# A nanobody against a putative HTH-type transcriptional regulator

The target is a putative HTH-type transcriptional regulator from Hyphomicrobiales, possibly one domain of it.

Target sequence: MSEIKKSSPNPIDIYVGSRIRLRRTLLGMSQEKLGESLGITFQQVQKYEKGTNRVGASRLKNISTILNVPVSFFFEDAPSDSPSISSEANYIVDFLSSSEGLHLNRAFIRIEDHKVRQKVIELVKVLASEDKDKKD

Starting nanobody, numbered sequentially along the chain: DVQLVESGGGLVQAGGSLGLSCAASGTIRNIDAVGWYRQAPGKQREMVATSLSRRITQYADSAKGRFTISRDNAKNTVYLQMNSLKPEDTAVYYCNYVRFVSPTSLEQYWGQGTQVTVSS

Predicted starting complex, target first:
Amino acid sequence: MSEIKKSSPNPIDIYVGSRIRLRRTLLGMSQEKLGESLGITFQQVQKYEKGTNRVGASRLKNISTILNVPVSFFFEDAPSDSPSISSEANYIVDFLSSSEGLHLNRAFIRIEDHKVRQKVIELVKVLASEDKDKKD
Amino acid sequence: DVQLVESGGGLVQAGGSLGLSCAASGTIRNIDAVGWYRQAPGKQREMVATSLSRRITQYADSAKGRFTISRDNAKNTVYLQMNSLKPEDTAVYYCNYVRFVSPTSLEQYWGQGTQVTVSS
């Protein structure tokens, strides 16, 4: 077995990160401002918000104070209490039902060559995986 | 597209009550946070009540004990029950919805506002 690297974030860490981003955005606070308050870079804040870097308990308490929410806010509907698919399913279904989603899928299905379909999919994945979240 | 429509505003005497509602049109399946904000003439828009989750709600000091935010996620509707109204509550009230549209992207939606006028 090749060396194991954590390329897939833990679902709980993804959820906590999304709650941080949600509350920070509601306060109109930039990732830079949150980072300044925590003594870290905005890139580190981005990793927390994506769930690719786990937030330690002490750091999470500090974040809760800065964001003016109880620590429980970050865990309230975490995946262990509901199927992890419900949150992802919601925004995927919303996109598929949207005008943009419909147009994209109608165009994609008109590509009859499966090899070309795969190249389009890989292009979308590459574009989506680029780290362009410098700050909000 | 998502549109928010507030209703329930109007003229009421001090000490009275009003219930505001805000319905979202369109095919929204989830709402991550909802809130009510108000703007009096010549003032900046201020938070009145925010429902951050099903269990966590925050109120402005001026609203605590008098106002209650609630939501019905099945109907994509948020409510604000306002009791013991005072003339200083006179303002245009706006609802605000926030949701994730992708794993990392949030969108906010604002209503057009509903006027609440409290006469002394």
């Amino acid at each position: 077995m090749s060396e194991i690297k954590k390329s897939s974030p833990n679902p709980i860490d993804i959820y906590v990160g999304s709650r941080i981003r949600l509350r920070r955005t509601l306060l109109g606070m930039s990732q830079e401002k949150l980072g300044e308050s925590l003594g870290i870079t905005f890139q580190q804040v981005q990793k927390y918000e994506k769930g690719t870097n786990r937030v330690g308990a002490s750091r999470l308490k500090n974040i809760s104070t800065i964001l003016n929410v109880p620590v429980s806010f970050f865990f309230e509907d975490a995946p262990s209490d509901s199927p992890s698919i419900s949150s992802e399913a919601n925004y995927i279904v919303d996109f598929l039902s949207s005008s943009e989603g419909l147009h994209l899928n109608r165009a994609f299905i008109r590509i009859e060559d499966h090899k070309v379909r795969q190249k389009v999919i890989e292009l979308v994945k590459v574009l989506a995986s680029e780290d362009k979240d410098k700050k909000d | 597209d998502v549109q928010l429509v507030e209703s329930g505003g109007g003229l009421v005497q001090a000490g009275g009550s009003l219930g505001l509602s805000c319905a979202a049109s369109g095919t929204i399946r989830n709402i991550d946070a909802v809130g009510w904000y108000r703007q009096a003439p010549g003032k900046q828009r201020e938070m009145v009540a925010t429902s951050l989750s099903r269990r966590i709600t925050q109120y402005a000091d001026s609203a605590k004990g008098r106002f209650t935010i609630s939501r019905d996620n099945a109907k994509n509707t948020v409510y604000l029950q306002m009791n013991s109204l005072k003339p200083e509550d006179t303002a245009v009230y706006y609802c605000n919805y926030v949701r994730f549209v992708s794993p990392t992207s949030l969108e906010q939606y604002w209503g057009q506002g509903t006027q609440v006028t409290v006469s002394s």

All structures and binding effects described here come from calculation rather than experiment.

1. The candidate I28L+S53T+R55Y is predicted to weaken binding. In the parent sequence, CDR2 holds target E76 through a hydrogen bond from S53 and a salt bridge from R55, while I28 in CDR1 only grazes target D94. Tyrosine cannot supply the charge for that bridge, a possible cause, but the candidate has no reliable pose and the edits cannot be separated.

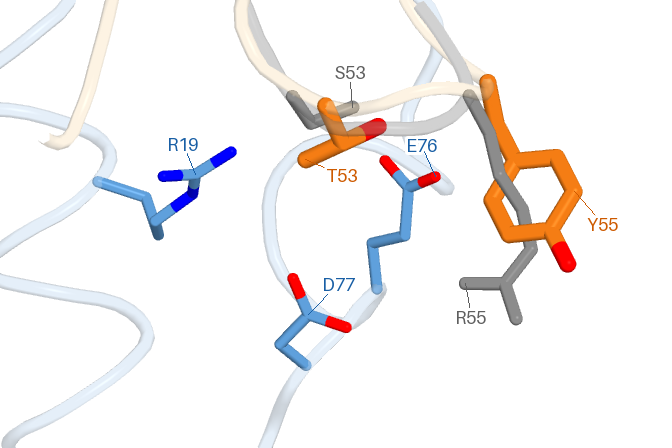
R55Y and S53T overlaid on the parent pose near target R19, E76 and D77, with old side chains gray, new ones orange and target residues blue. Only one of the repeated predictions is pictured each time, with dashes for its possible hydrogen bonds; only those that persist from model to model count as bonds in the text.

2. With R29G+P103G+L106V, the modelled interface deteriorates. Each edit shrinks a residue that rests on the target: R29 of CDR1 on target V93, P103 of CDR3 on target Y91, and L106 on target R21, L22 and T25. Lost packing and a more flexible backbone may both contribute, though no dependable pose emerges to show it.

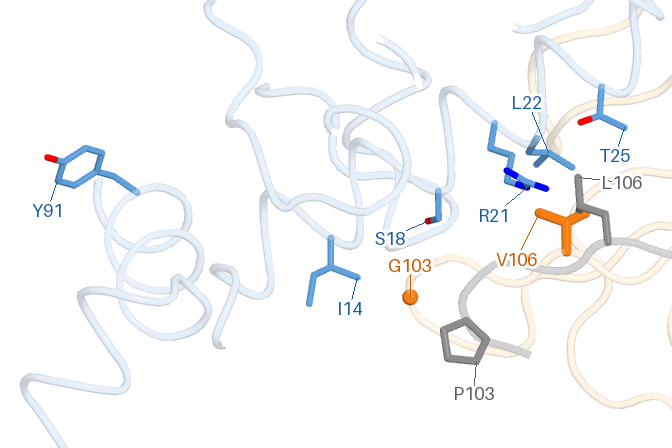
L106V and P103G beside target R21, L22, T25 and Y91.

3. L52Y+N96M+P103W is disfavored by the calculation. In the parent, CDR2 residue L52 lies against target R23 and F73, P103 meets target Y91, and N96 in CDR3 brushes target L26. Two large aromatic rings could crowd sites that suit smaller side chains, but the candidate's placement is too uncertain to tell.

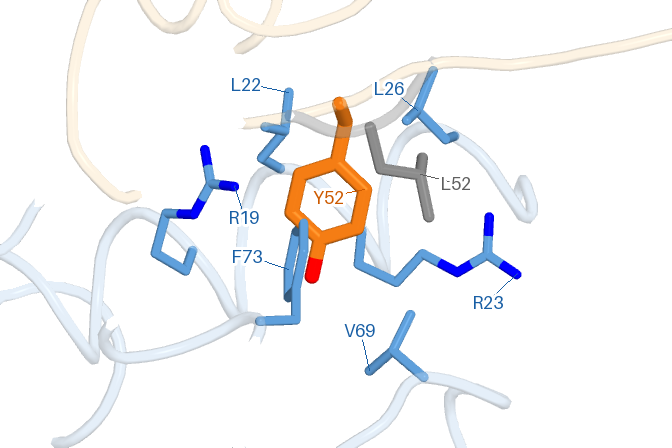
L52Y overlaid on the parent pose among target R19, R23 and F73.

4. The single edit N96R is predicted to strengthen binding. Where asparagine scarcely reaches target L26, arginine packs against it and hydrogen-bonds to its backbone. A long side chain with a donor at its tip apparently bridges the gap, outweighing the loss of binder R29's contacts with target V93 and D94. This candidate becomes the parent sequence.

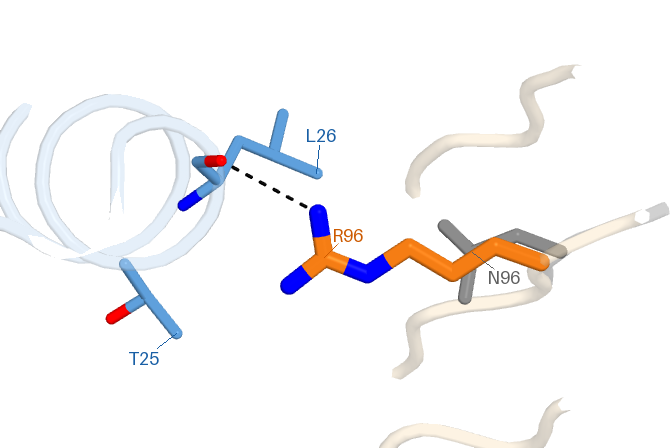
N96R next to target T25 and L26.

5. Predicted affinity is lower for V34M+R99K. V34 in CDR1 has no lasting contact with the target, whereas R99 in CDR3 forms a salt bridge with target D94. Lysine keeps the charge but offers fewer hydrogen-bonding geometries than arginine. Without a trustworthy pose, that explanation remains tentative.

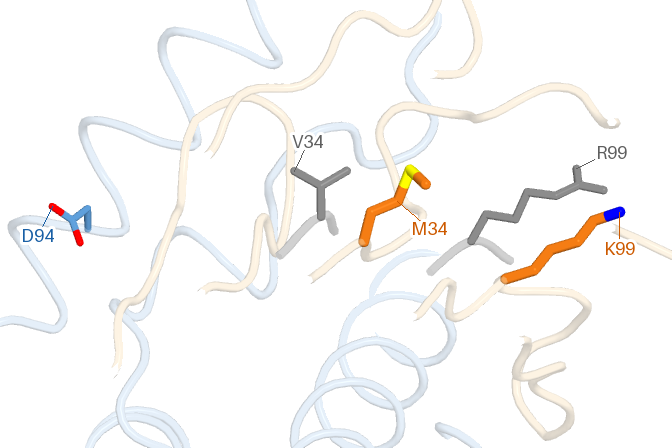
R99K and V34M, with target D94.

6. I56R makes the modelled interaction much weaker. The parent's isoleucine, in CDR2, covers target P70 and F73, and the candidate finds no convincing pose. A long, charged side chain is probably a poor match for this largely nonpolar patch, even with target E76 nearby.

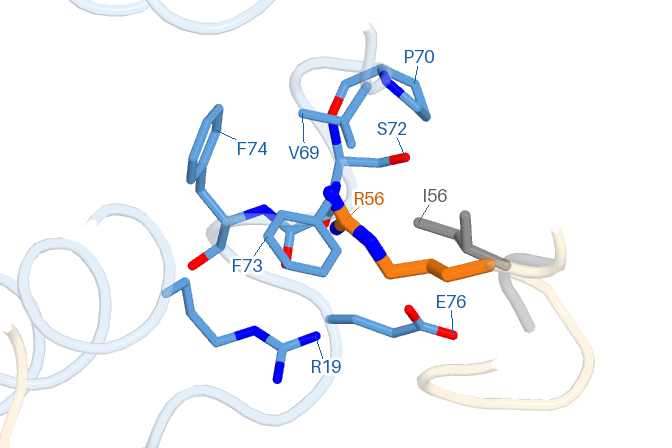
I56R overlaid on the parent pose near target P70, F73 and E76.

7. With V34M+R54S+I56T, the modelled interface improves greatly. In CDR2, S54 replaces a salt bridge to target D77 with hydrogen bonds from both backbone and side chain. T56 gives up target P70 but keeps F73 and adds a hydrogen bond to E76, as suits a residue bearing both a methyl and a hydroxyl. M34 makes no persistent contact. Elsewhere, binder I31 gains a backbone hydrogen bond to target R19 and binder S53 settles against target F73, while binder D32 leaves target L22 and binder R55 loses its backbone bond to target E76. Short polar residues may let the loop sit closer, although no edit is tested alone. All three enter the parent sequence.

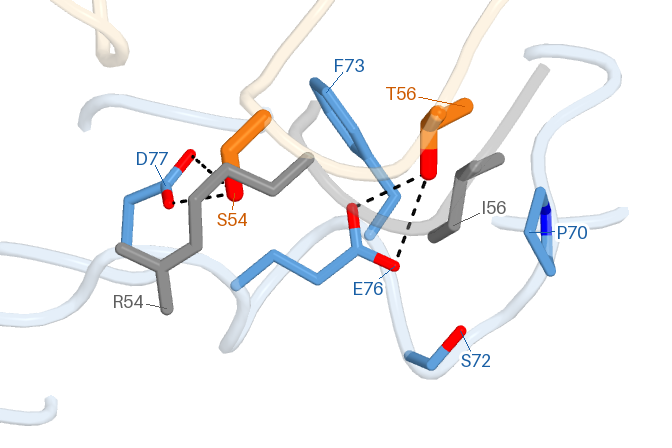
I56T and R54S beside target F73, E76 and D77.

8. L52Y+T56N+V101I is strongly disfavored by the calculation. The nanobody adopts another pose, in which Y52 lies on target L26, away from the leucine's partners R19, R23 and F73. N56 retains neither of threonine's contacts, and CDR3 position 101 loses its faint touch on target Y91. Disruption of the CDR2 fit is the likeliest reading.

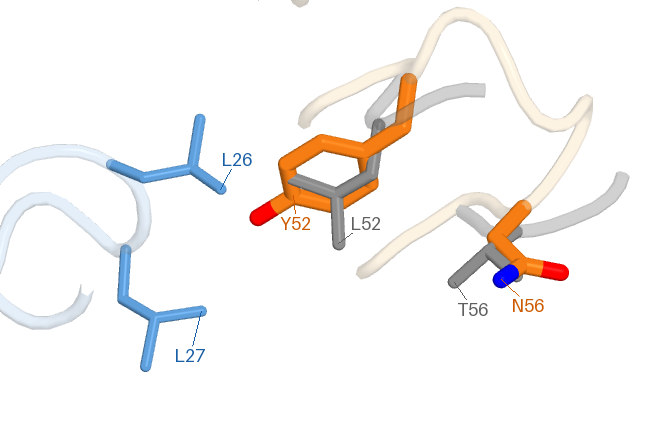
L52Y and T56N, with the parent overlaid on the candidate's pose, near target L26 and L27.

9. For R29N+F100Q, predicted affinity is higher. N29 abandons the salt bridge that arginine makes with target D94 in the current parent. In CDR3, Q100 only skims target S18, R19 and L22, where phenylalanine packs on S18, L22 and Y91. Binder P103 gains packing on target I14, but the contacts, mostly losses, do not account well for the result. Both edits are carried forward.

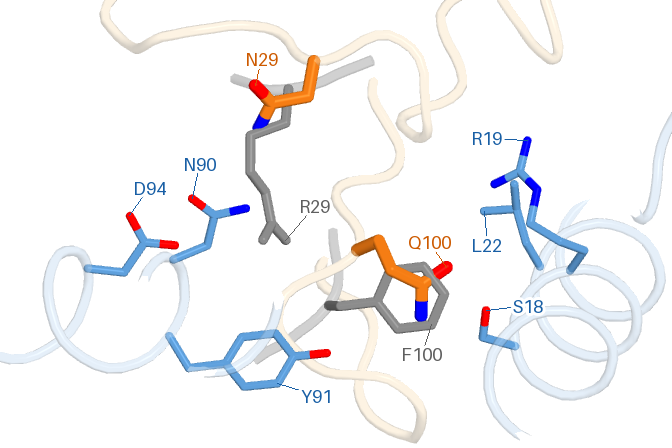
F100Q and R29N with target S18, R19, L22, Y91 and D94.

10. The modelled interaction gets weaker with S53N+V101R+S102T. The pose changes, and N53 keeps neither serine's packing on target F73 nor its hydrogen bond to E76. In CDR3, R101 finds no stable partner, and position 102 trades a slight contact with target Y91 for one with L22. Asparagine may be too large for the serine's site, though the other edits could also be responsible.

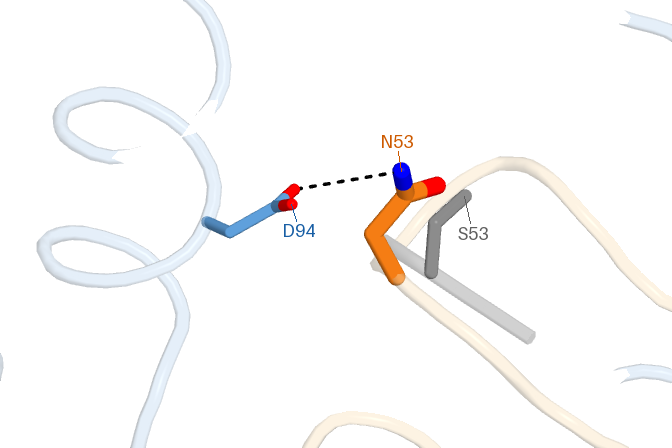
S53N, with the parent overlaid on the candidate's pose, and target D94.

11. L52Y+R99K is predicted to weaken binding. The nanobody again docks differently, with Y52 on target L26 and L27 instead of R23 and F73, and without the backbone hydrogen bond to target R19. Position 99 now lacks a steady contact as either arginine or lysine, so suspicion falls mainly on the bulky tyrosine.

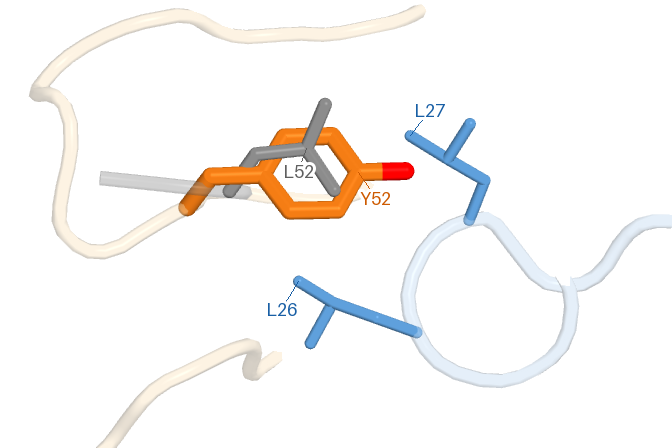
L52Y, with the parent overlaid on the candidate's pose, beside target L26 and L27.

12. Under M34V+R96N+R99K, the modelled interface deteriorates sharply. N96 loses both the packing and the hydrogen bond at target L26, while positions 34 and 99 stay out of contact. The pose shifts: binder D32 regains target L22, but binder N30 and I31 release target D77, Y15 and R19. This agrees with the predicted benefit of R96 in candidate 4, without excluding a role for the other edits.

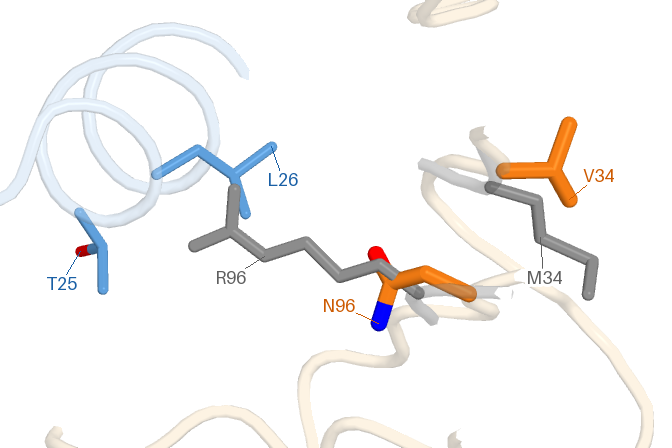
R96N and M34V, with target T25 and L26.

13. P103S leaves predicted affinity about the same. Proline packs on target I14 and Y91, whereas serine, in a shifted pose, only lightly meets target I14, S18 and E49. The proline's packing therefore seems dispensable, at least with serine in its place. The parent sequence is kept.

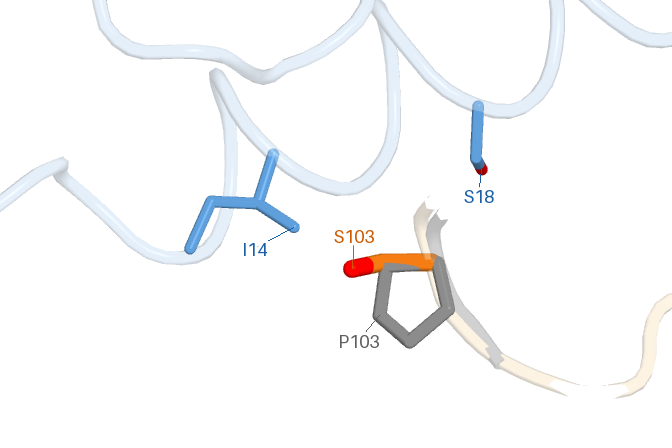
P103S, with the parent overlaid on the candidate's pose, near target I14 and S18.

14. The calculation disfavors T56M+T104N. M56 covers target P70 and F73 but cannot make the hydroxyl's bond to E76. In CDR3, N104 still rests on target K50 yet loses the backbone hydrogen bond to R21. Binder Q100 gains packing on target S18, while binder N30, A33 and L52 each lose a contact, with target D77, L22 and R19 respectively. The added nonpolar surface apparently does not repay these losses.

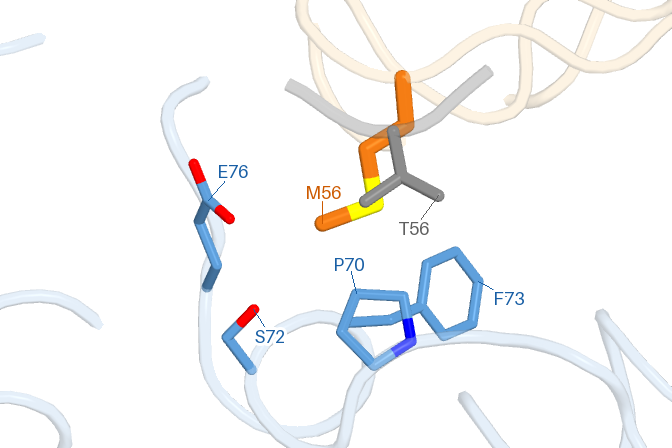
T56M among target P70, F73 and E76.

15. Predicted affinity is far lower for L52P+R55K+L106F, which yields no credible pose. Proline constrains CDR2 and lacks an amide hydrogen, at a position whose backbone bonds to target R19. Lysine alters the residue resting on target E76, and phenylalanine may overfill the leucine's place against target R21, L22 and T25. Any of these could contribute.

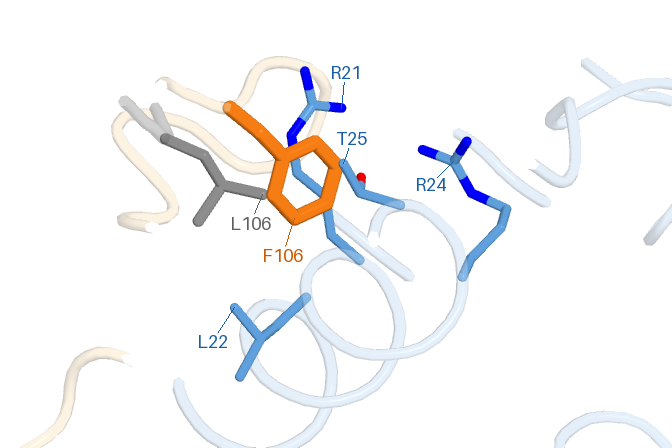
L106F overlaid on the parent pose beside target R21, L22 and T25.

16. S102V alone is predicted to weaken binding greatly. Serine merely grazes target Y91, valine has no regular contact, and the pose shifts. So small a change in contacts does not explain the outcome; the branched, nonpolar side chain may disturb the shape of CDR3.

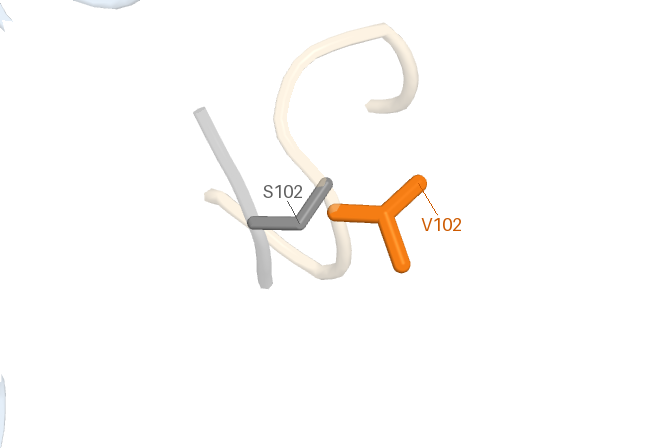
S102V, with the parent overlaid on the candidate's pose and no target residue close enough to draw.

17. With L52G, the modelled interaction gets weaker. The nanobody moves to another pose, and glycine keeps neither the packing on target R23 and F73 nor the backbone bond to R19. This isolated edit suggests that the leucine side chain helps seat CDR2, and with it the backbone hydrogen bond.

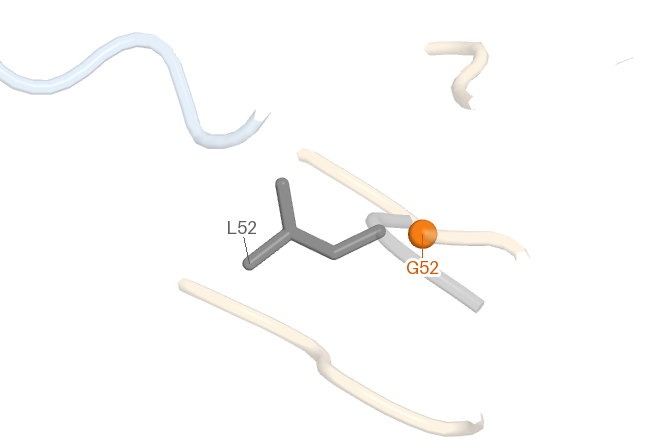
L52G, with the parent overlaid on the candidate's pose and no target residue within drawing range.

18. S54R+R96N+P103G is heavily disfavored by the calculation. R54 returns to a salt bridge with target D77 in place of serine's hydrogen bonds, N96 hardly reaches target L26, and G103 leaves target I14 and Y91. In the shifted pose, binder A33 also loses target L26. Binder Q100 gains hydrogen bonds to target S18 and R19 and packing on L22, evidently too little to compensate.

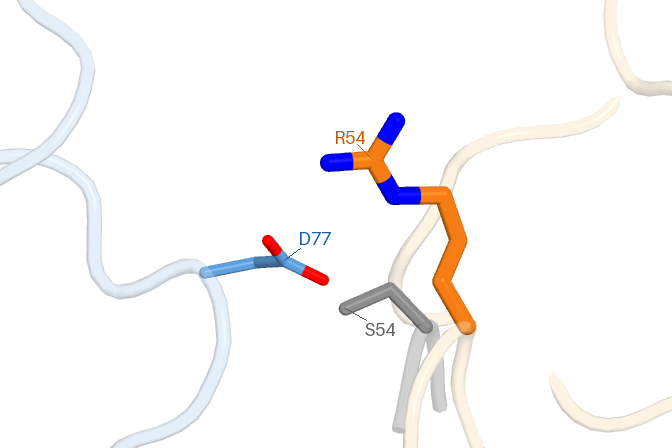
S54R, with the parent overlaid on the candidate's pose, beside target D77.

The best design overall is candidate 9, which carries R29N+V34M+R54S+I56T+N96R+F100Q. Its predicted binding is much stronger than that of the starting nanobody, and its modelled interface is of moderate confidence.

Final sequence: DVQLVESGGGLVQAGGSLGLSCAASGTINNIDAMGWYRQAPGKQREMVATSLSSRTTQYADSAKGRFTISRDNAKNTVYLQMNSLKPEDTAVYYCRYVRQVSPTSLEQYWGQGTQVTVSS

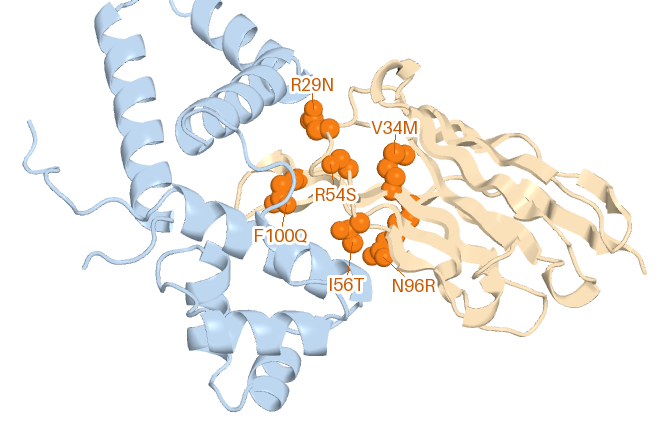
The final complex, with the target pale blue, the binder pale orange and side chains that differ from the start as orange spheres.

Against this target, the predictions favor a compact CDR2. Binder position 52 suits leucine, packed on target R23 and F73 with its backbone bonded to R19. Small hydroxyl residues at binder positions 53, 54 and 56 hydrogen-bond to target E76 and D77, with 53 and 56 also touching F73, although their individual contributions are unresolved. Along the target helix bearing R21, L22, T25 and L26, the favored design uses the reach of R96, the aliphatic packing of A33, V98 and L106, and a backbone hydrogen bond from T104. Binder position 103 tolerates serine, and the best design manages without a ring at 100 or a salt bridge to target D94.

The calculations argue against glycine at binder position 52, arginine at 56 and valine at 102, each tested alone. Tyrosine at 52, glycine at 103, lysine at 99 and a return to asparagine at 96 are also best avoided, though that evidence comes from combined edits.